The binder covers a largely acidic surface on a DUF4358 domain-containing protein from Clostridium. This surface runs from a glutamate-rich helix, across a strand, to another helix and a glycine-containing loop.

Target sequence: MFTMSGCTKSYKNITTDEISNNILHEDENLQKSDKKMLKRLYGLNSSDYEEVSLYISKSTMEVNEVLIVKVKDKNQIESIECAMEQRVSNQLNNFGGYAPEQTKIIEDYELIARGKFVFLCIGENAENNKQIFIESIKV

Starting minibinder, 66 residues: NAEERRLLRRMAREFMKKMYRRLRPLKPFAEYNRLVKEMQRRFAKVKNRRELEREMAKARREALGE

Predicted complex (target, then binder):
Amino acid sequence: MFTMSGCTKSYKNITTDEISNNILHEDENLQKSDKKMLKRLYGLNSSDYEEVSLYISKSTMEVNEVLIVKVKDKNQIESIECAMEQRVSNQLNNFGGYAPEQTKIIEDYELIARGKFVFLCIGENAENNKQIFIESIKV
Amino acid sequence: NAEERRLLRRMAREFMKKMYRRLRPLKPFAEYNRLVKEMQRRFAKVKNRRELEREMAKARREALGE
């Protein structure tokens, strides 16, 4: 119902941590990860972006993962999407061939960009978590 | 340009999600895994929409017999 002057589509001024909290209240098996893990797993430097929240499974046998990035500029979105796709590909390689349950979960990932946010979720609830992300940023 | 590249990747993602669902019940896991890896490798190399559509049609023929 709120509209901004200027007749452009708006998204809520919400932090990636706040969005993550809306998602993770139902998933106690995820652990917030730091900038070193972001660099290792995605090749991304958190200082390049306005905000980053990365959550990964505590167990190496589980594949649940959430990454939310708020960019400083929309021209950064493509490289983040590529890094996210590369992460998914790496996980398919890690589990493919012998882990059909984990492979199915990874294959059903959700990746979406809206406004200045880029979202990746791997997990059994990925579609639902995508909807929570969308609703969390919608004005 | 970046908008076209992003569109092509989105199209490939959606096609692959459909293929996962179609192929998973039809193939032994080892063959399934080989097929999906090959499709992903091919889609990563496409440069325009025409190439992507050609690779998708080829994948339907080779994996599904369509």
């Amino acid at each position: 119902m709120f509209t901004m002057s200027g007749c452009t589509k708006s998204y809520k001024n919400i932090t990636t941590d706040e969005i993550s909290n809306n998602i993770l209240h139902e998933d106690e098996n995820l652990q917030k990860s730091d900038k070193k893990m972001l660099k290792r797993l995605y090749g991304l430097n958190s200082s390049d972006y306005e905000e980053v929240s990365l959550y990964i499974s505590k167990s190496t046998m589980e594949v649940n993962e959430v990454l939310i990035v708020k960019v400083k500029d929309k021209n950064q979105i493509e490289s983040i999407e590529c890094a996210m796709e590369q992460r998914v590909s790496n996980q398919l390689n890690n589990f493919g061939g012998y882990a059909p349950e984990q492979t199915k979960i990874i294959e059903d990932y959700e990746l979406i960009a809206r406004g200045k946010f880029v979202f990746l979720c791997i997990g059994e609830n990925a579609e639902n978590n995508k909807q929570i992300f969308i609703e969390s940023i919608k004005v | 340009n970046a908008e076209e590249r992003r569109l092509l990747r989105r199209m490939a993602r959606e096609f692959m999600k459909k293929m996962y669902r179609r192929l998973r019940p039809l193939k032994p896991f080892a063959e399934y895994n080989r097929l999906v890896k090959e499709m992903q490798r091919r889609f990563a190399k496409v440069k325009n929409r025409r190439e992507l559509e050609r690779e998708m049609a080829k994948a339907r023929r080779e994996a599904l017999g369509e």

At the start, the binder's first helix sets arginines and a lysine against the target's carboxylates, while its second helix meets the target around G96, G97 and E107. All structures and outcomes here are computed, and none has been confirmed by experiment. Each design makes changes to the best binder so far, called the reference, and is compared with it.

## Design 1

What happens with R5K and N33T together?

The design is predicted to bind much more weakly. In the first helix, R5 forms a salt bridge with the target's E78, which the shorter lysine only grazes. In the second helix, T33 rests against the target's G96 as N33 does. The lost bridge is a plausible cause, though the changes are not separated.

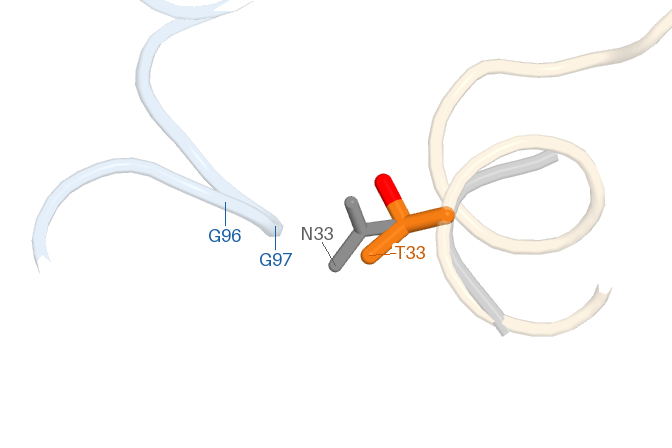
N33T is shown beside the target's G96 and G97, with the old side chain gray, the new one orange and target residues blue. Dashes in these pictures mark polar contacts in a single prediction; only those that persist from model to model count as bonds in the text.

## Design 2

How does the charge reversal K18E fare?

By the model, it is less likely to bind. Neither residue at this first-helix position keeps contact with the target, although the binder's R5 loses its packing against the target's E78. A less positive helix may be a poorer match for an acidic surface.

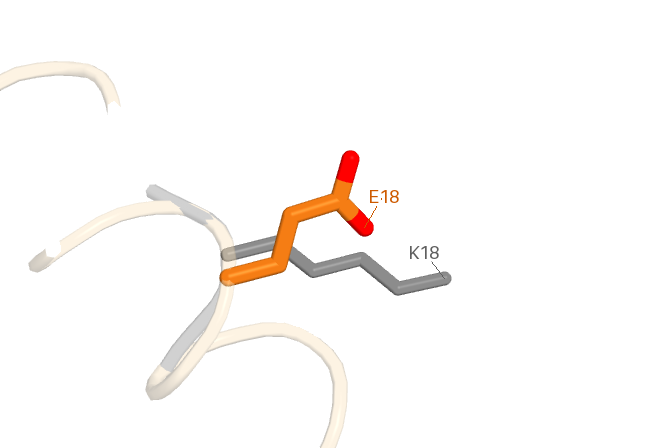
K18E is shown with no target residue near enough to draw.

## Design 3

What comes of pairing Y20R with N33Q?

Predicted binding is weaker. In the first helix, R20 keeps the tyrosine's contact with the target's E107 and also reaches L92, while Q33 leaves the target's G96 and just brushes N93. The binder's R5, R6 and R9 lose some packing, and its E14 comes near the like-charged E110 of the target. This pair alone cannot show which change is responsible.

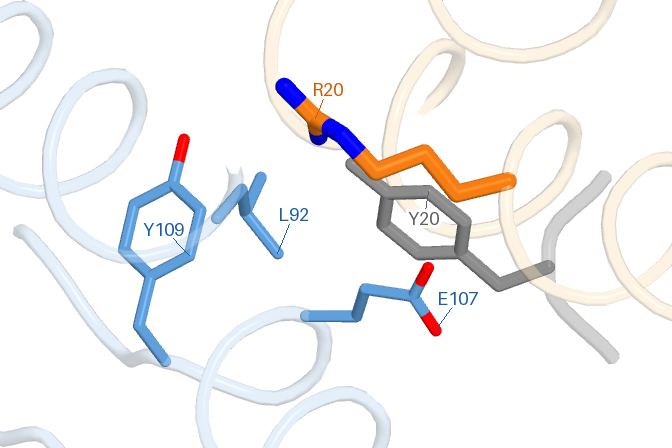
Y20R is shown with the target's L92, E107 and Y109.

## Design 4

What do R9K and R13A do?

They make binding much less likely, by the model. In the reference, these first-helix arginines form salt bridges with the target's E78 and E85, respectively, and R13 also lies against the target's Y109 and L111. The variant cannot be placed reliably. Lysine lacks arginine's broad hydrogen-bonding tip and alanine lacks both reach and charge, so either could contribute.

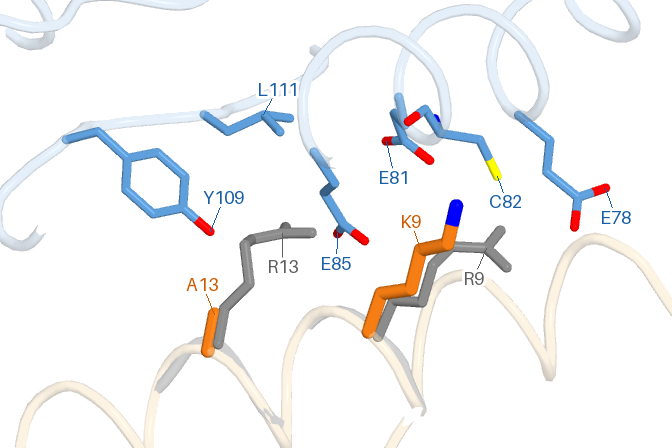
R9K and R13A are overlaid on the reference pose near the target's E78, C82, E85, Y109 and L111.

## Design 5

How about R13K with Q40N?

This pair is predicted to bind far more weakly, and its position on the target is uncertain. Q40, in the second helix, only skims the target's L92 in the reference. Lysine keeps the charge of R13 but may not reproduce its fit against the target's E85, Y109 and L111, although Q40N could also matter.

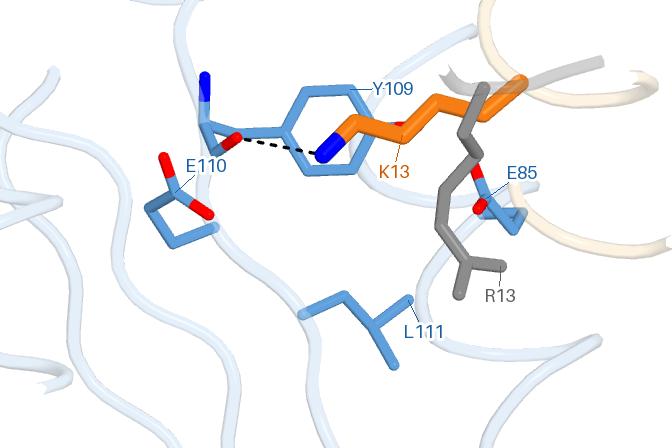
R13K is shown among the target's E85, Y109, E110 and L111.

## Design 6

What does Y20R do alone?

The binder is predicted to bind more weakly. Arginine again touches the target's L92 as well as E107, but forms no salt bridge with that glutamate. Tyrosine's flat ring may fit better here, and an added contact need not be an improvement.

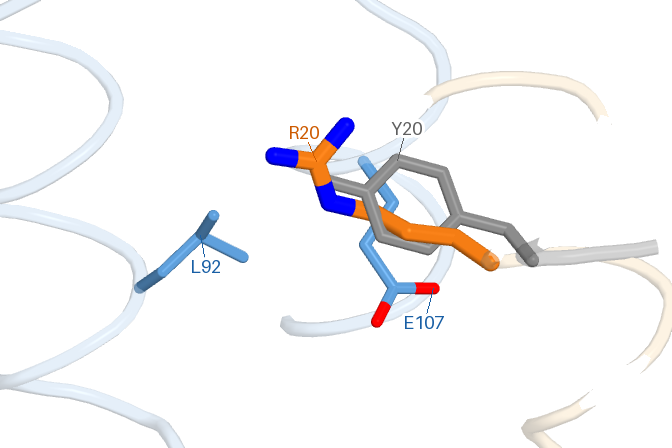
Y20R is shown next to the target's L92 and E107.

## Design 7

What is the effect of V36I?

Binding becomes much less likely, by the model. V36, in the second helix, makes only glancing contact with the target's E107, and the variant has no dependable placement. There may be little room for the extra carbon, though the contacts do not establish this.

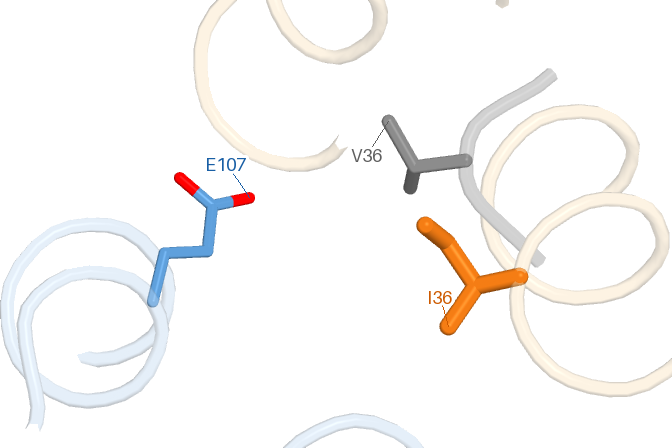
V36I is shown near the target's E107.

## Design 8

Where do R13V and N33S lead?

They lead to much weaker predicted binding, with no clear arrangement on the target. Valine cannot replace the salt bridge from R13 to the target's E85, and serine offers less than N33 to set against the target's G96. Suspicion falls on position 13 again, without isolating it.

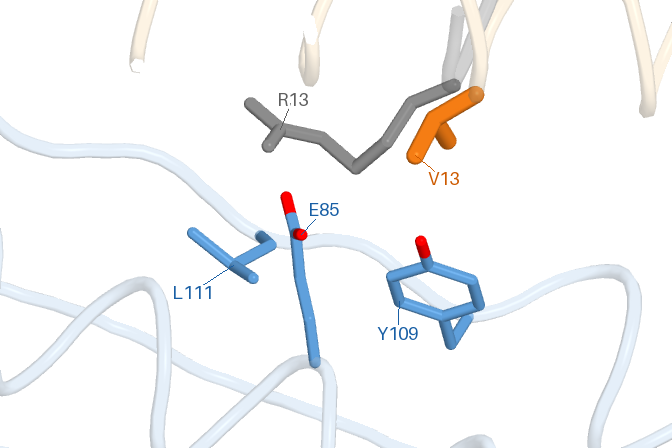
R13V is overlaid on the reference pose beside the target's E85, Y109 and L111.

## Design 9

How does the binder respond to R5V?

It is far less likely to bind, by the model, and cannot be positioned with confidence. Short, uncharged valine cannot pair with the target's E78 as R5 does. Along with design 1, this suggests that the position needs arginine's charge and reach.

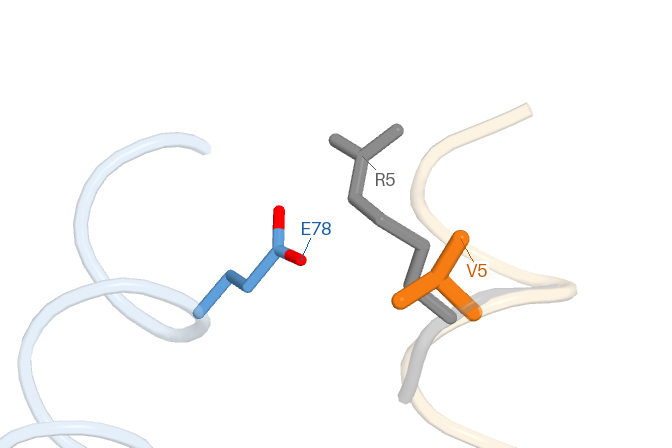
R5V is overlaid on the reference pose by the target's E78.

## Design 10

What if K18E and Y20R are combined?

The combination is predicted to bind more weakly, as each change is alone. E18 stays clear of the target, R20 meets the target's L92 and E107, and the binder's R5 loses its packing against the target's E78. Neither change appears to compensate for the other.

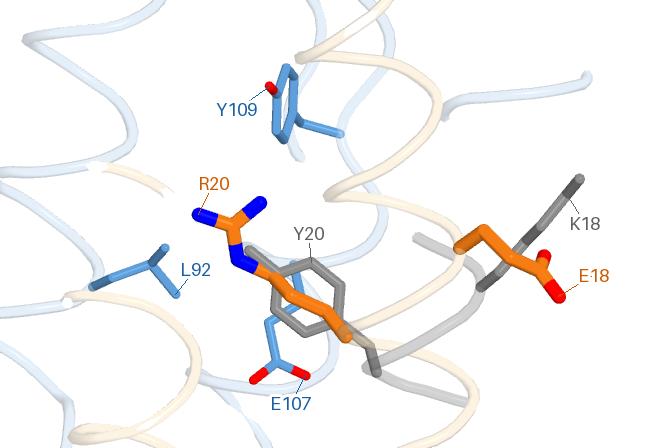
Y20R and K18E are shown with the target's L92, E107 and Y109.

## Design 11

What follows from F29Y with R50E?

This design is predicted to bind more tightly. F29, in the second helix, lies against the target's G97, Y98, P100 and T103. Tyrosine stays against G97 and P100 and adds hydrogen bonds to the target's G97 backbone and T103, so its hydroxyl may suit this partly polar spot. Position 50, in the third helix, has no lasting target contact before or after. F29Y is the more visible explanation, but neither change is tested alone, and both carry forward in the new reference.

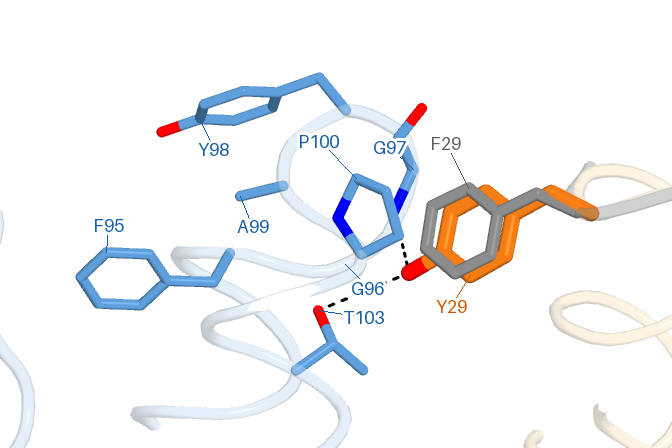
F29Y is shown with target residues including G97, Y98, P100 and T103.

## Design 12

How does K58E compare with the new reference?

Its predicted binding is much weaker. Position 58, in the third helix, does not engage the target with either side chain, yet the binder's Y29 loses contact with the target's P100. Lower positive charge may play a part, but R50E is tolerated in design 11, so net charge is an incomplete explanation.

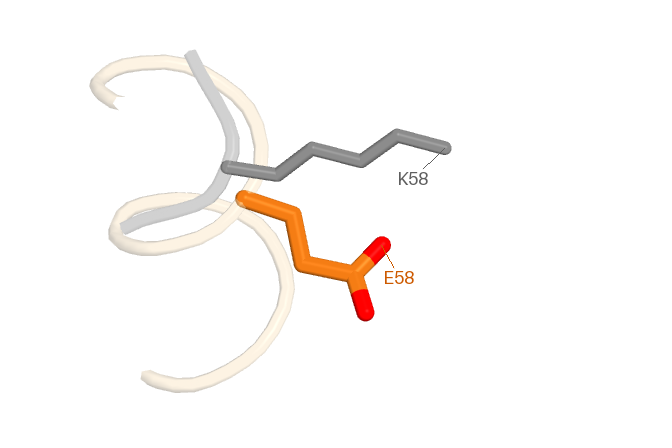
K58E is shown with no target residue in drawing range.

## Design 13

What does N33H bring?

It is more likely to bind, by the model. In the current reference, N33 only brushes the target's G96 and G97, whereas histidine settles against both. Glycines leave their backbone exposed, and a flat ring plausibly covers it better than a small amide does. N33H joins F29Y and R50E in the reference.

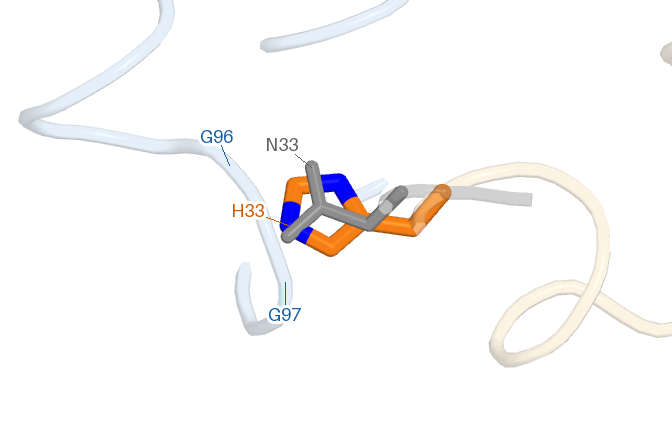
N33H is shown beside the target's G96 and G97.

## Design 14

How does V36I fare with H33 present?

It is predicted to bind more weakly. Isoleucine loses valine's faint contact with the target's E107, and the binder's H33, about a helical turn away, comes off the target's G97. Extra bulk may disturb how the second helix sits, which would also fit design 7.

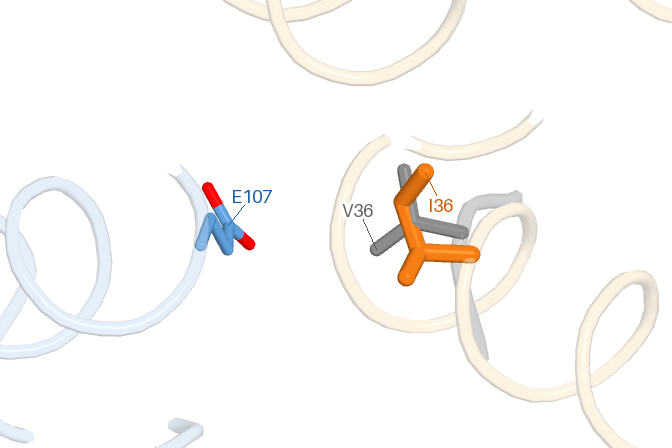
V36I is shown alongside the target's E107.

## Design 15

What results from E4Q plus V46A?

The design is much less likely to bind, by the model. Position 4 is in the binder's first helix and position 46 in a loop, and neither holds a target contact before or after. The contacts do not explain this result.

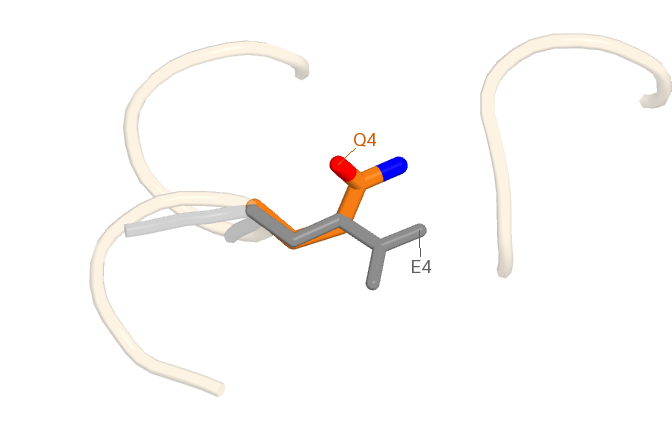
E4Q is shown with no target residue close enough to include.

## Design 16

What about V46A by itself?

Predicted binding is much weaker, so this change could account for design 15. The loop residue remains off the interface, but the binder's H33 loses its packing against the target's G97. Valine may help hold the helices in position in a way that the smaller alanine cannot.

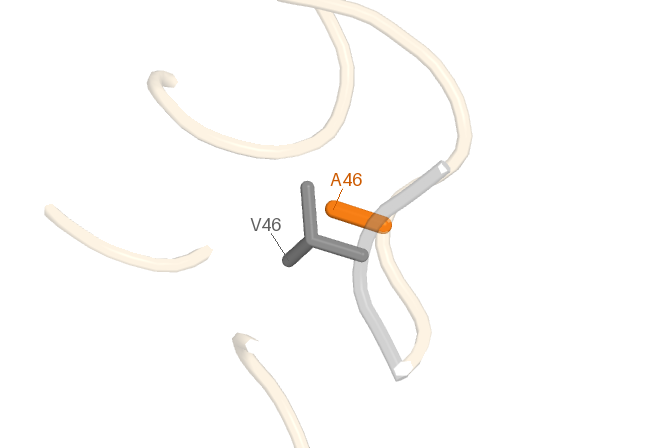
V46A is shown without target residues, as none is close enough.

## Design 17

What happens with R6I and R13Y?

The binder is far less likely to bind, by the model, and no reliable complex emerges. In the reference's first helix, R6 forms a salt bridge with the target's E81 and R13 with its E85. The replacements offer bulk without charge, probably a poor trade here, though their separate effects are unknown.

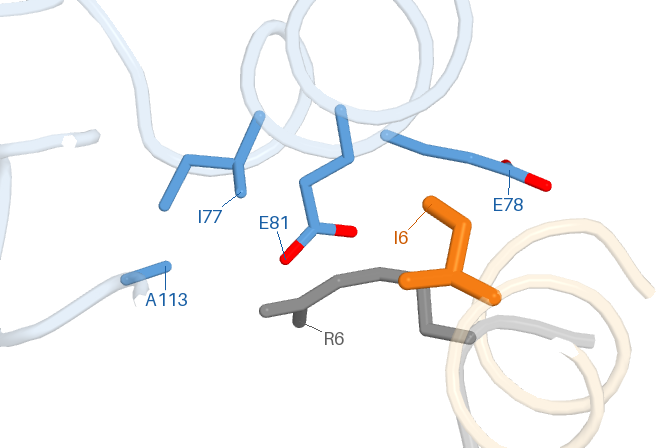
R6I is shown with the target's I77, E78, E81 and A113.

## Design 18

What does E4Q do on its own?

It is predicted to bind about as tightly as the reference, which stays unchanged. Neither glutamate nor glutamine keeps a target contact here, and the result supports V46A as the cause in design 15.

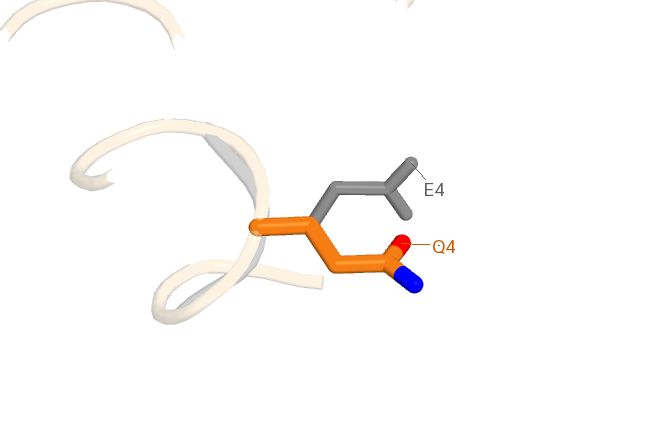
E4Q is shown with no target residue nearby to draw.

## The best design

The best overall is design 13, carrying F29Y, N33H and R50E. It is predicted to bind much more tightly than the start, with a confidently modelled interface.

Final sequence: NAEERRLLRRMAREFMKKMYRRLRPLKPYAEYHRLVKEMQRRFAKVKNREELEREMAKARREALGE

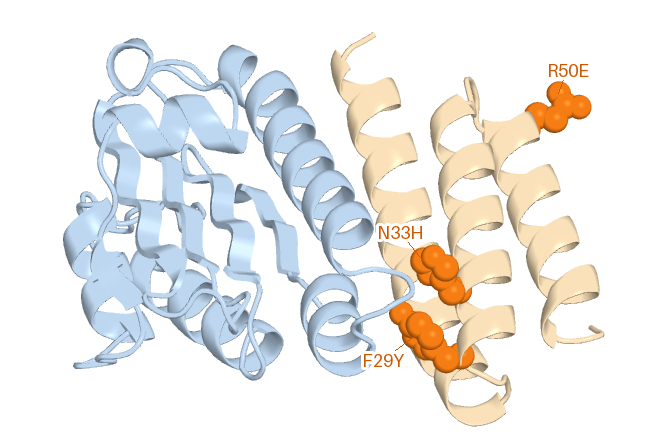
The whole final complex is shown with the target pale blue, the binder pale orange and the side chains that differ from the start as orange spheres.

## What does this target want from a binder?

The predictions favor long, positive side chains along the first helix. The binder's R5 and R9 pair with the target's E78, R6 with its E81, R13 with its E85, K17 with its E110, and R24 with its E107 and D108. Of these, only R5 is changed alone, but every design that replaces R13 has much weaker predicted binding. At position 20, tyrosine is favored over arginine.

On the second helix, the predictions favor rings with polar groups: Y29 against the target's G97 and P100, and H33 against its G96 and G97. The Y29 hydrogen bonds seen in design 11 are absent from the final model, so they are less certain than the packing. The unchanged Y32 and K37 form hydrogen bonds to the target's E107 and N93, respectively.

The predictions argue against replacing the interface arginines, even with lysine, and against isoleucine at 36, alanine at 46 or glutamate at 18 or 58. A position with little or no target contact is not necessarily free to change.